Researcher: How does a nanobody grip a surface where acidic and basic side chains crowd around a few hydrophobic ones? The target is an enamine/imine deaminase from Pseudomonadota.

Target sequence: MIRRHARTPIMHRVVEHNGVLYFGGIVADDRSLSMKGQTAQILAKVGKLLEENGSDKGKVLAATLYITDMALKDEMNAAWTEWFGAEDLPTRATIGVADLGPDTLIEVVVTAARG

Starting nanobody: QVQLQESGGGLVQPGGSLRLSCAASGFTIGDYNTYWVRQAPEKGLEWVSTIRKDSGRTYYKDSVKGRFTVSRDNAKNTLYLQMNSLKPEDAAQYYCAKSTGRRVSDGDSGLKFLYRGQGTQVTVSS

A model of the two together, with the target as the first chain:
């Protein structure tokens, strides 16, 4: 059974099927922040979404990161590895894109196990 | 032929200021994201600042934010880094760099395939 949560006019922010949580794309709220800051804020939001849906960072399976400047990837990685720790790192792809909207350096899509 | 020539480095006391310049030739500086990166002895290459091609927006490593200002003059095809309130940890070879469009795998540093000049040395000592 497919379960859908956090409805917006154009998407659900969370969809669950077969014990897997699919989260919509997440960006920082304060886009004046550096790449490190925007990444940290995204991860705080991911942590809250995981907790609200019966999951935690140890159950994140995969992440796709869209960034507007590959030269900032190491700053992103610093925030990423600090938050996850070595044991909880998911699979990952980082993809350079032309634009994510005003001042947005990074958007993250996460898939996690529930339970 | 793409070239980047850095200048303006030197010896400065803690708290002092330097202005680095980077003359670009063989490409239009406003057509590429451009960067300042630095390397201290026996350390890896470190990103310092970005100025974006389209918007001219600037981004800084947290440790230099508020002290360093990147800018460019498109008419002179030149990138600048104003460095104020310099600290001993800022001592490094400074390079200007541009994007090349080469793919960076997720296992690699984001700086791996930047095209950079020969650099200019900044030394901070009392």
């Amino acid at each position: 059974m497919i379960r859908r949560h956090a409805r917006t006019p154009i998407m659900h922010r969370v969809v669950e099927h077969n014990g897997v949580l699919y989260f919509g794309g997440i960006v920082a709220d304060d886009r004046s922040l550096s790449m490190k800051g925007q990444t940290a804020q995204i991860l705080a939001k991911v942590g809250k979404l995981l907790e609200e849906n019966g999951s935690d960072k140890g159950k994140v399976l995969a992440a796709t990161l869209y960034i507007t400047d590959m030269a900032l990837k190491d700053e992103m990685n610093a925030a990423w590895t600090e938050w996850f720790g070595a044991e909880d790192l998911p699979t990952r792809a980082t993809i350079g894109v032309a634009d994510l909207g005003p001042d947005t350096l990074i958007e993250v899509v996460v898939t996690a196990a529930r339970g | 032929q793409v070239q980047l020539q850095e200048s303006g480095g030197g010896l400065v006391q803690p708290g002092g200021s330097l202005r680095l310049s980077c003359a670009a030739s063989g490409f239009t500086i406003g057509d590429y994201n451009t960067y300042w990166v630095r390397q201290a002895p026996e350390k890896g290459l470190e990103w310092v600042s970005t100025i974006r091609k389209d918007s001219g927006r600037t981004y800084y490593k947290d440790s230099v934010k508020g002290r360093f200002t990147v800018s460019r003059d498109n008419a002179k095809n030149t990138l600048y880094l104003q460095m104020n309130s310099l600290k001993p940890e800022d001592a490094a070879q400074y390079y200007c760099a541009k994007s090349t469009g080469r793919r960076v795998s997720d296992g690699d540093s984001g700086l791996k395939f930047l095209y950079r000049g020969q650099g200019t040395q900044v030394t901070v000592s009392s």

Modeller: It must match charges and replace the hydrogen bonds of the water it displaces. Every structure and binding outcome here is a computer prediction, not a measurement. Mutations are all in the binder, and numbering is sequential along each chain.

Researcher: Is binding preserved with Thr50 to Arg and Arg52 to His, in CDR2?

Modeller: No, predicted binding falls sharply. In the parent sequence, Thr50 grazes target Asp69 and Leu72, while Arg52 hydrogen-bonds to the target's Thr68 backbone. Arginine may crowd position 50, but the mutant has no reliable pose to check.

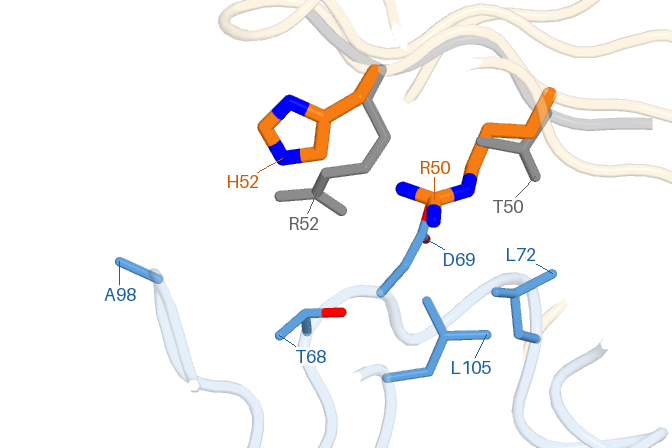
Thr50 to Arg and Arg52 to His near target Thr68, Asp69 and Leu72, with old side chains gray, new ones orange and target residues blue. Each close-up shows one of several predicted models, with close polar atoms joined by dashes; the text follows the consensus of the predictions, so the two can differ.

Researcher: Is complex formation favoured by Arg57 to Tyr with Asp106 to Val?

Modeller: Strongly disfavoured, in the prediction. CDR2's Arg57 pairs with target Asp103. CDR3's Asp106 makes salt bridges to target Lys73 and Arg92 and hydrogen bonds to Thr94. Neither replacement carries a charge, which probably explains the loss.

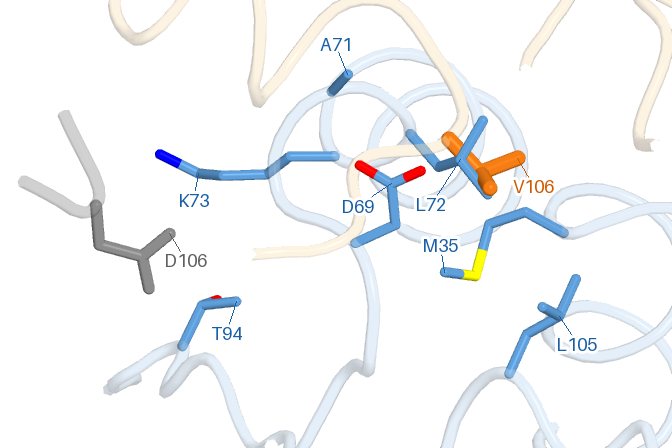
Asp106 to Val, overlaid on the parent's pose, near target Lys73 and Thr94.

Researcher: What do Val104 to Gly and Ser109 to Asn do to the complex's strength?

Modeller: They are predicted to weaken it greatly. In CDR3, Val104 brushes target Met70 and Lys73, and Ser109 hydrogen-bonds to target Asp74. Glycine may loosen the loop, and asparagine may misplace that bond.

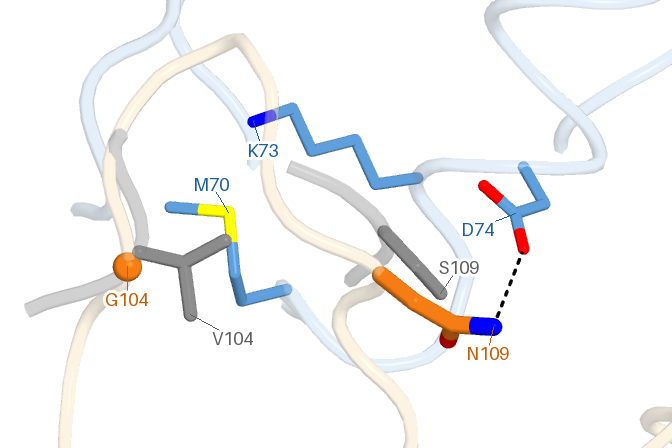
Val104 to Gly and Ser109 to Asn beside target Met70, Lys73 and Asp74.

Researcher: What is your estimate for Arg52 to Thr with Ser109 to Ala?

Modeller: I expect severely impaired binding. Threonine probably cannot reach target Thr68, and alanine lacks the hydroxyl that bonds to target Asp74. Their effects cannot be separated.

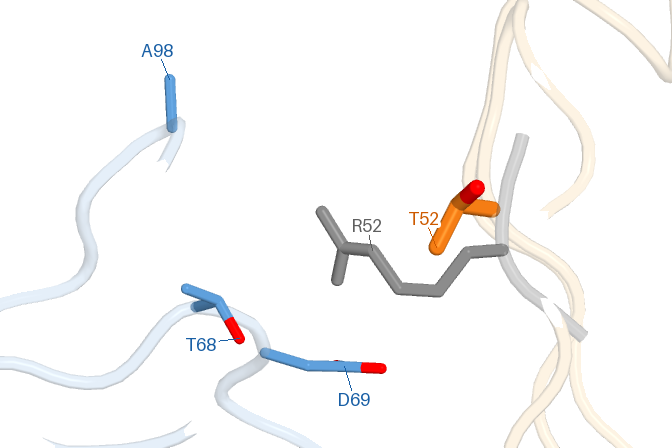
Arg52 to Thr near target Thr68 and Asp69.

Researcher: Does binding survive Asn33 to Tyr with Asp54 to Arg?

Modeller: No, modelled binding is much reduced. CDR1's Asn33 lightly touches target Thr68 and Asp69, where a ring may not fit. CDR2's Asp54 has no lasting contact to lose.

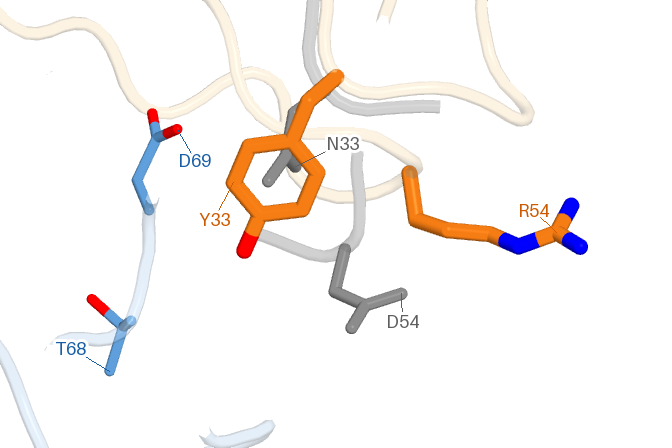
Asn33 to Tyr and Asp54 to Arg, with target Thr68 and Asp69.

Researcher: Do Tyr59 to Phe and Ser105 to Ile favour or disfavour the complex?

Modeller: They are predicted to disfavour it, though less severely than the earlier mutants. CDR2's Tyr59 rests against target Leu105, and CDR3's Ser105 bonds through its backbone to target Lys73. Both replacements could keep those contacts, so the cause is unclear.

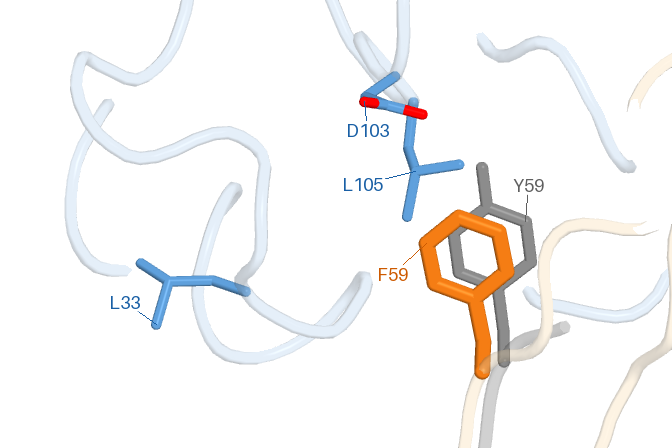
Tyr59 to Phe beside target Leu33, Asp103 and Leu105.

Researcher: How do Asp54 to Arg and Ser99 to Lys affect binding strength?

Modeller: Nothing notable is predicted, so the parent sequence stays. Position 54 remains out of contact, while CDR3's Lys99 gains a salt bridge to target Asp69. The cost of stripping water from those charges may cancel the benefit.

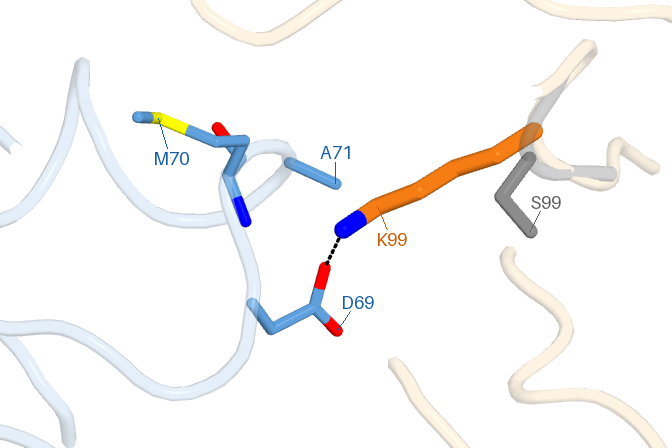
Ser99 to Lys near target Asp69, Met70 and Ala71.

Researcher: Would Tyr59 to Gly with Asp106 to Leu improve, impair or maintain binding?

Modeller: Heavy impairment is expected. Glycine removes the ring lying against target Leu105, and leucine offers target Lys73 and Arg92 no countercharge.

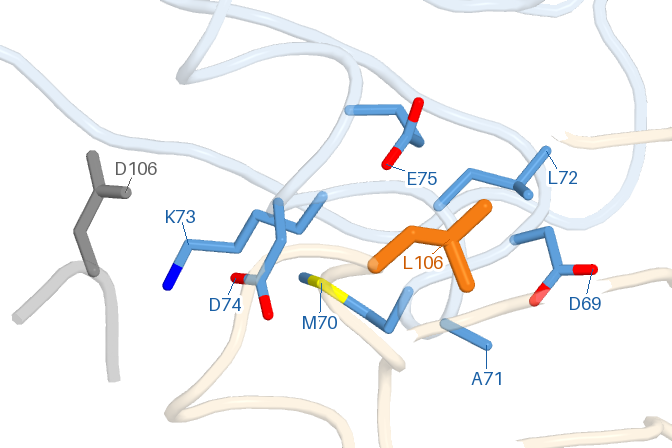
Asp106 to Leu, overlaid on the parent's pose, near target Leu72, Lys73 and Asp74.

Researcher: Is binding preserved with Tyr59 to Trp and Asp108 to Glu?

Modeller: Preserved and improved, by prediction, and this becomes the parent sequence. Trp59 keeps the contact with target Leu105 and extends to target Ser34 and Asp103. CDR3's Glu108 retains the backbone bond to target Lys73. The broader ring is a plausible reason, but neither mutation appears alone.

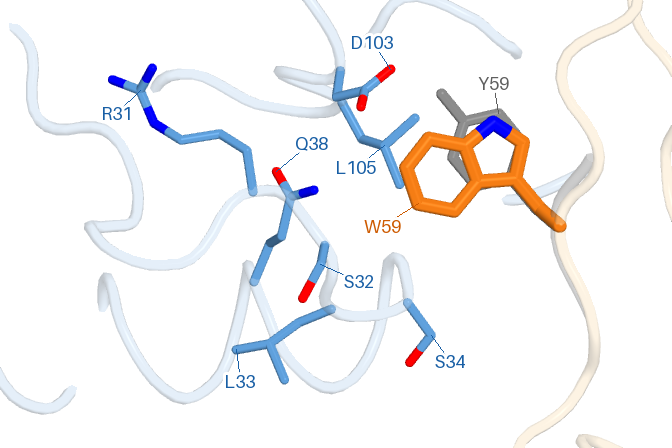
Tyr59 to Trp beside target Ser34, Asp103 and Leu105.

Researcher: Is complex formation favoured by Arg52 to Asp with Asp106 to Val?

Modeller: It is computed to be strongly disfavoured. In this parent, Arg52 also forms a salt bridge to target Asp69, which aspartate could repel. Valine again removes the charge facing target Lys73 and Arg92.

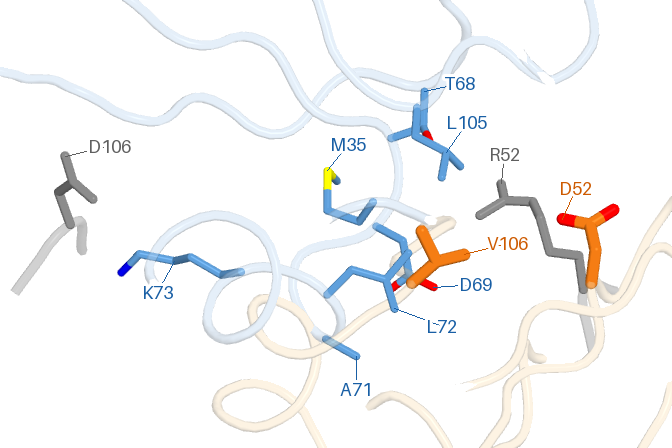
Asp106 to Val and Arg52 to Asp, overlaid on the parent's pose, with target Thr68, Asp69 and Lys73.

Researcher: What do Arg103 to Leu and Gly110 to Phe, in CDR3, do to the complex?

Modeller: They greatly weaken the modelled complex. Arg103 has no persistent contact, but Gly110 skims target Met70, Ala71, Lys73 and Asp74. There is probably no room for a ring against that helix.

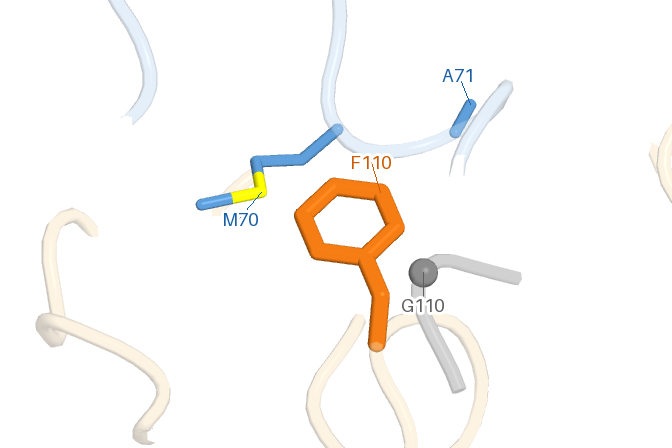
Gly110 to Phe beside target Met70 and Ala71.

Researcher: What would you estimate for Tyr35 to Phe with Arg52 to Lys?

Modeller: Much poorer predicted binding. CDR1's Tyr35 lies against target Asp69 and Ala71 and hydrogen-bonds to that aspartate, which phenylalanine cannot do. Lysine keeps position 52 positive but changes its hydrogen-bonding geometry. Either could contribute.

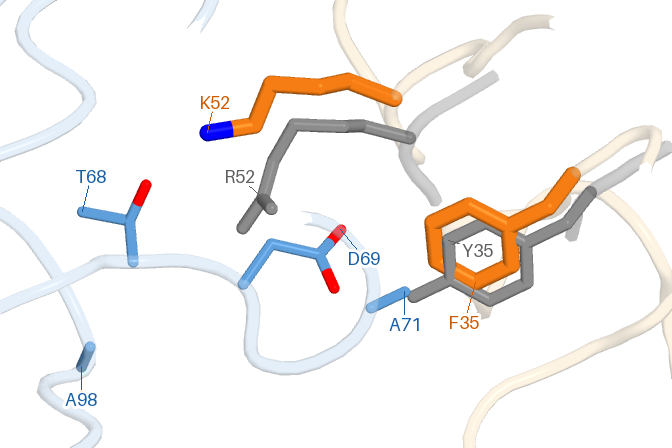
Tyr35 to Phe and Arg52 to Lys near target Thr68, Asp69 and Ala71.

Researcher: Is binding retained with Trp59 to Leu and Asp106 to Tyr?

Modeller: No, computed binding drops steeply. Leucine probably covers less of target Ser34, Asp103 and Leu105, while tyrosine puts uncharged bulk where aspartate pairs with target Lys73 and Arg92.

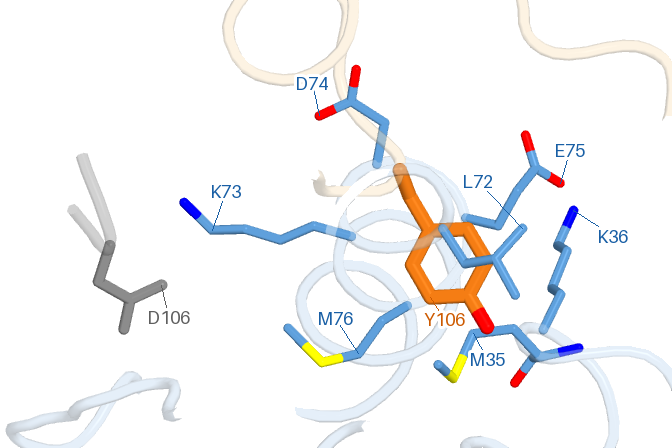
Asp106 to Tyr, overlaid on the parent's pose, near target Leu72, Lys73 and Asp74.

Researcher: Do Arg52 to Val and Gly107 to Glu favour or disfavour the complex?

Modeller: They are predicted to favour it, and both join the parent sequence. Val52 gives up the bonds to target Thr68 and Asp69, while binder Asn33 gains a hydrogen bond to that aspartate. CDR3's Glu107, like the glycine, only grazes target Lys73, though its charge may suit that neighbourhood. Arg52 is therefore dispensable here, and the earlier losses involving it may reflect the particular replacements or their partner mutations.

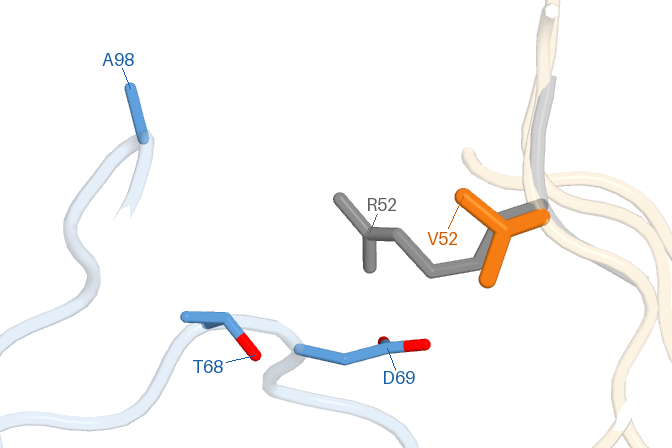
Arg52 to Val near target Thr68 and Asp69.

Researcher: What do Asp54 to Arg and Phe113 to Tyr do to binding strength?

Modeller: They strengthen predicted binding, and both are carried forward. Neither position holds a target contact, before or after. Binder Gly110 gains a backbone bond to target Asp74, while binder Ser105 loses its bond to target Lys73. CDR3 may settle differently, but the contacts leave the gain unexplained.

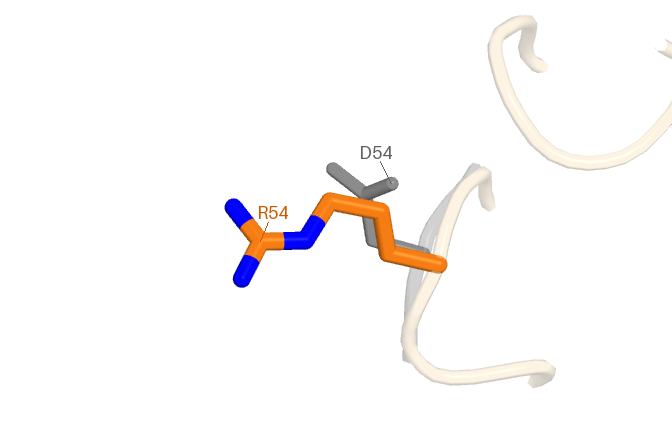
Asp54 to Arg, with no target residue close enough to draw.

Researcher: Would Asp106 to Ala with Gly110 to Pro improve, impair or maintain binding?

Modeller: I expect a large impairment. Ala106 keeps only the backbone bond to target Lys73, losing both salt bridges and the contacts with the target's Ala93 and Thr94. Pro110 presses against target Met70, Ala71 and Lys73 but, lacking an amide hydrogen, loses the bond to target Asp74. The added packing apparently cannot compensate.

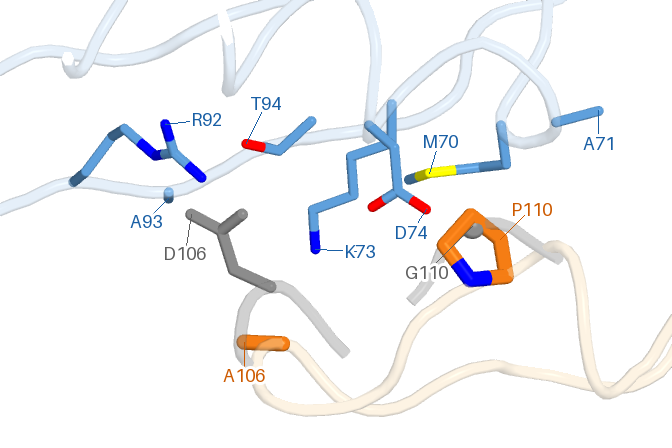
Asp106 to Ala and Gly110 to Pro with target Lys73, Asp74, Arg92 and Thr94.

Researcher: Is binding preserved with Ser105 to Gly and Leu114 to Glu?

Modeller: No, it is predicted to be far weaker. Ser105 now only brushes target Lys73, but glycine may make CDR3 too flexible. Leu114 sits against target Ala71, a nonpolar contact that probably suits glutamate poorly.

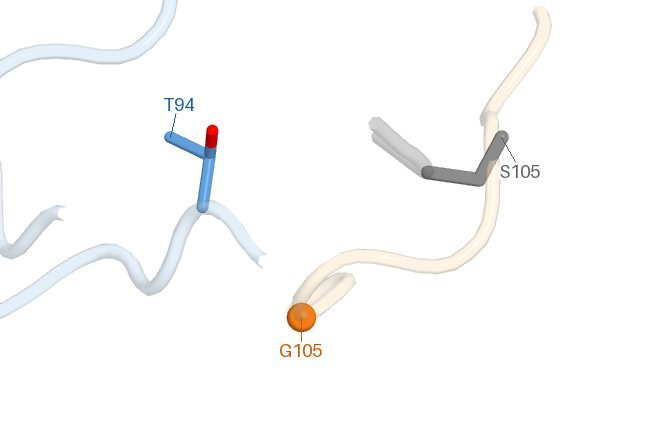
Ser105 to Gly, overlaid on the parent's pose, with target Thr94.

Researcher: Which design is best overall?

Modeller: The one combining Arg52 to Val, Asp54 to Arg, Tyr59 to Trp, Gly107 to Glu, Asp108 to Glu and Phe113 to Tyr. Its predicted binding is far better than the starting nanobody's, and its interface is confidently modelled.

Final sequence: QVQLQESGGGLVQPGGSLRLSCAASGFTIGDYNTYWVRQAPEKGLEWVSTIVKRSGRTWYKDSVKGRFTVSRDNAKNTLYLQMNSLKPEDAAQYYCAKSTGRRVSDEESGLKYLYRGQGTQVTVSS

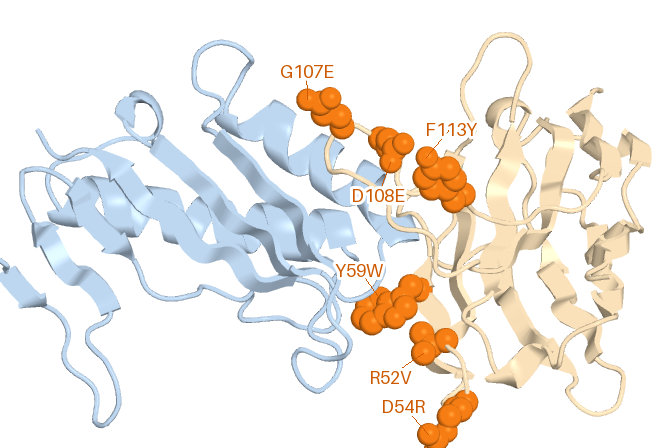
The final complex, with the target pale blue, the binder pale orange and side chains that differ from the start as orange spheres.

Researcher: What does this target want from a binder?

Modeller: The predictions favour aspartate at binder position 106, facing target Lys73, Arg92 and Thr94. Every mutant replacing it fares much worse, although each carries a second mutation. Along the target's helix, they favour binder Ser109 and Gly110 bonding to target Asp74, with hydrophobic Val104, Leu111 and Leu114 covering target Met70 and Ala71.

They also favour hydrogen-bond donors for target Asp69, supplied by binder Asn33 and Tyr35, and a broad aromatic at position 59. Binder Arg57 and Lys61 pair with target Asp103 and Glu75 respectively, and framework Trp47 covers target Leu72, though their individual worth is untested.

The changes to avoid appear to be uncharged residues at 106, bulk at 33, 50 or 110, smaller side chains at 59, and charge at 114. These are all inferences from paired mutations, and an extra salt bridge is no guarantee of better predicted binding.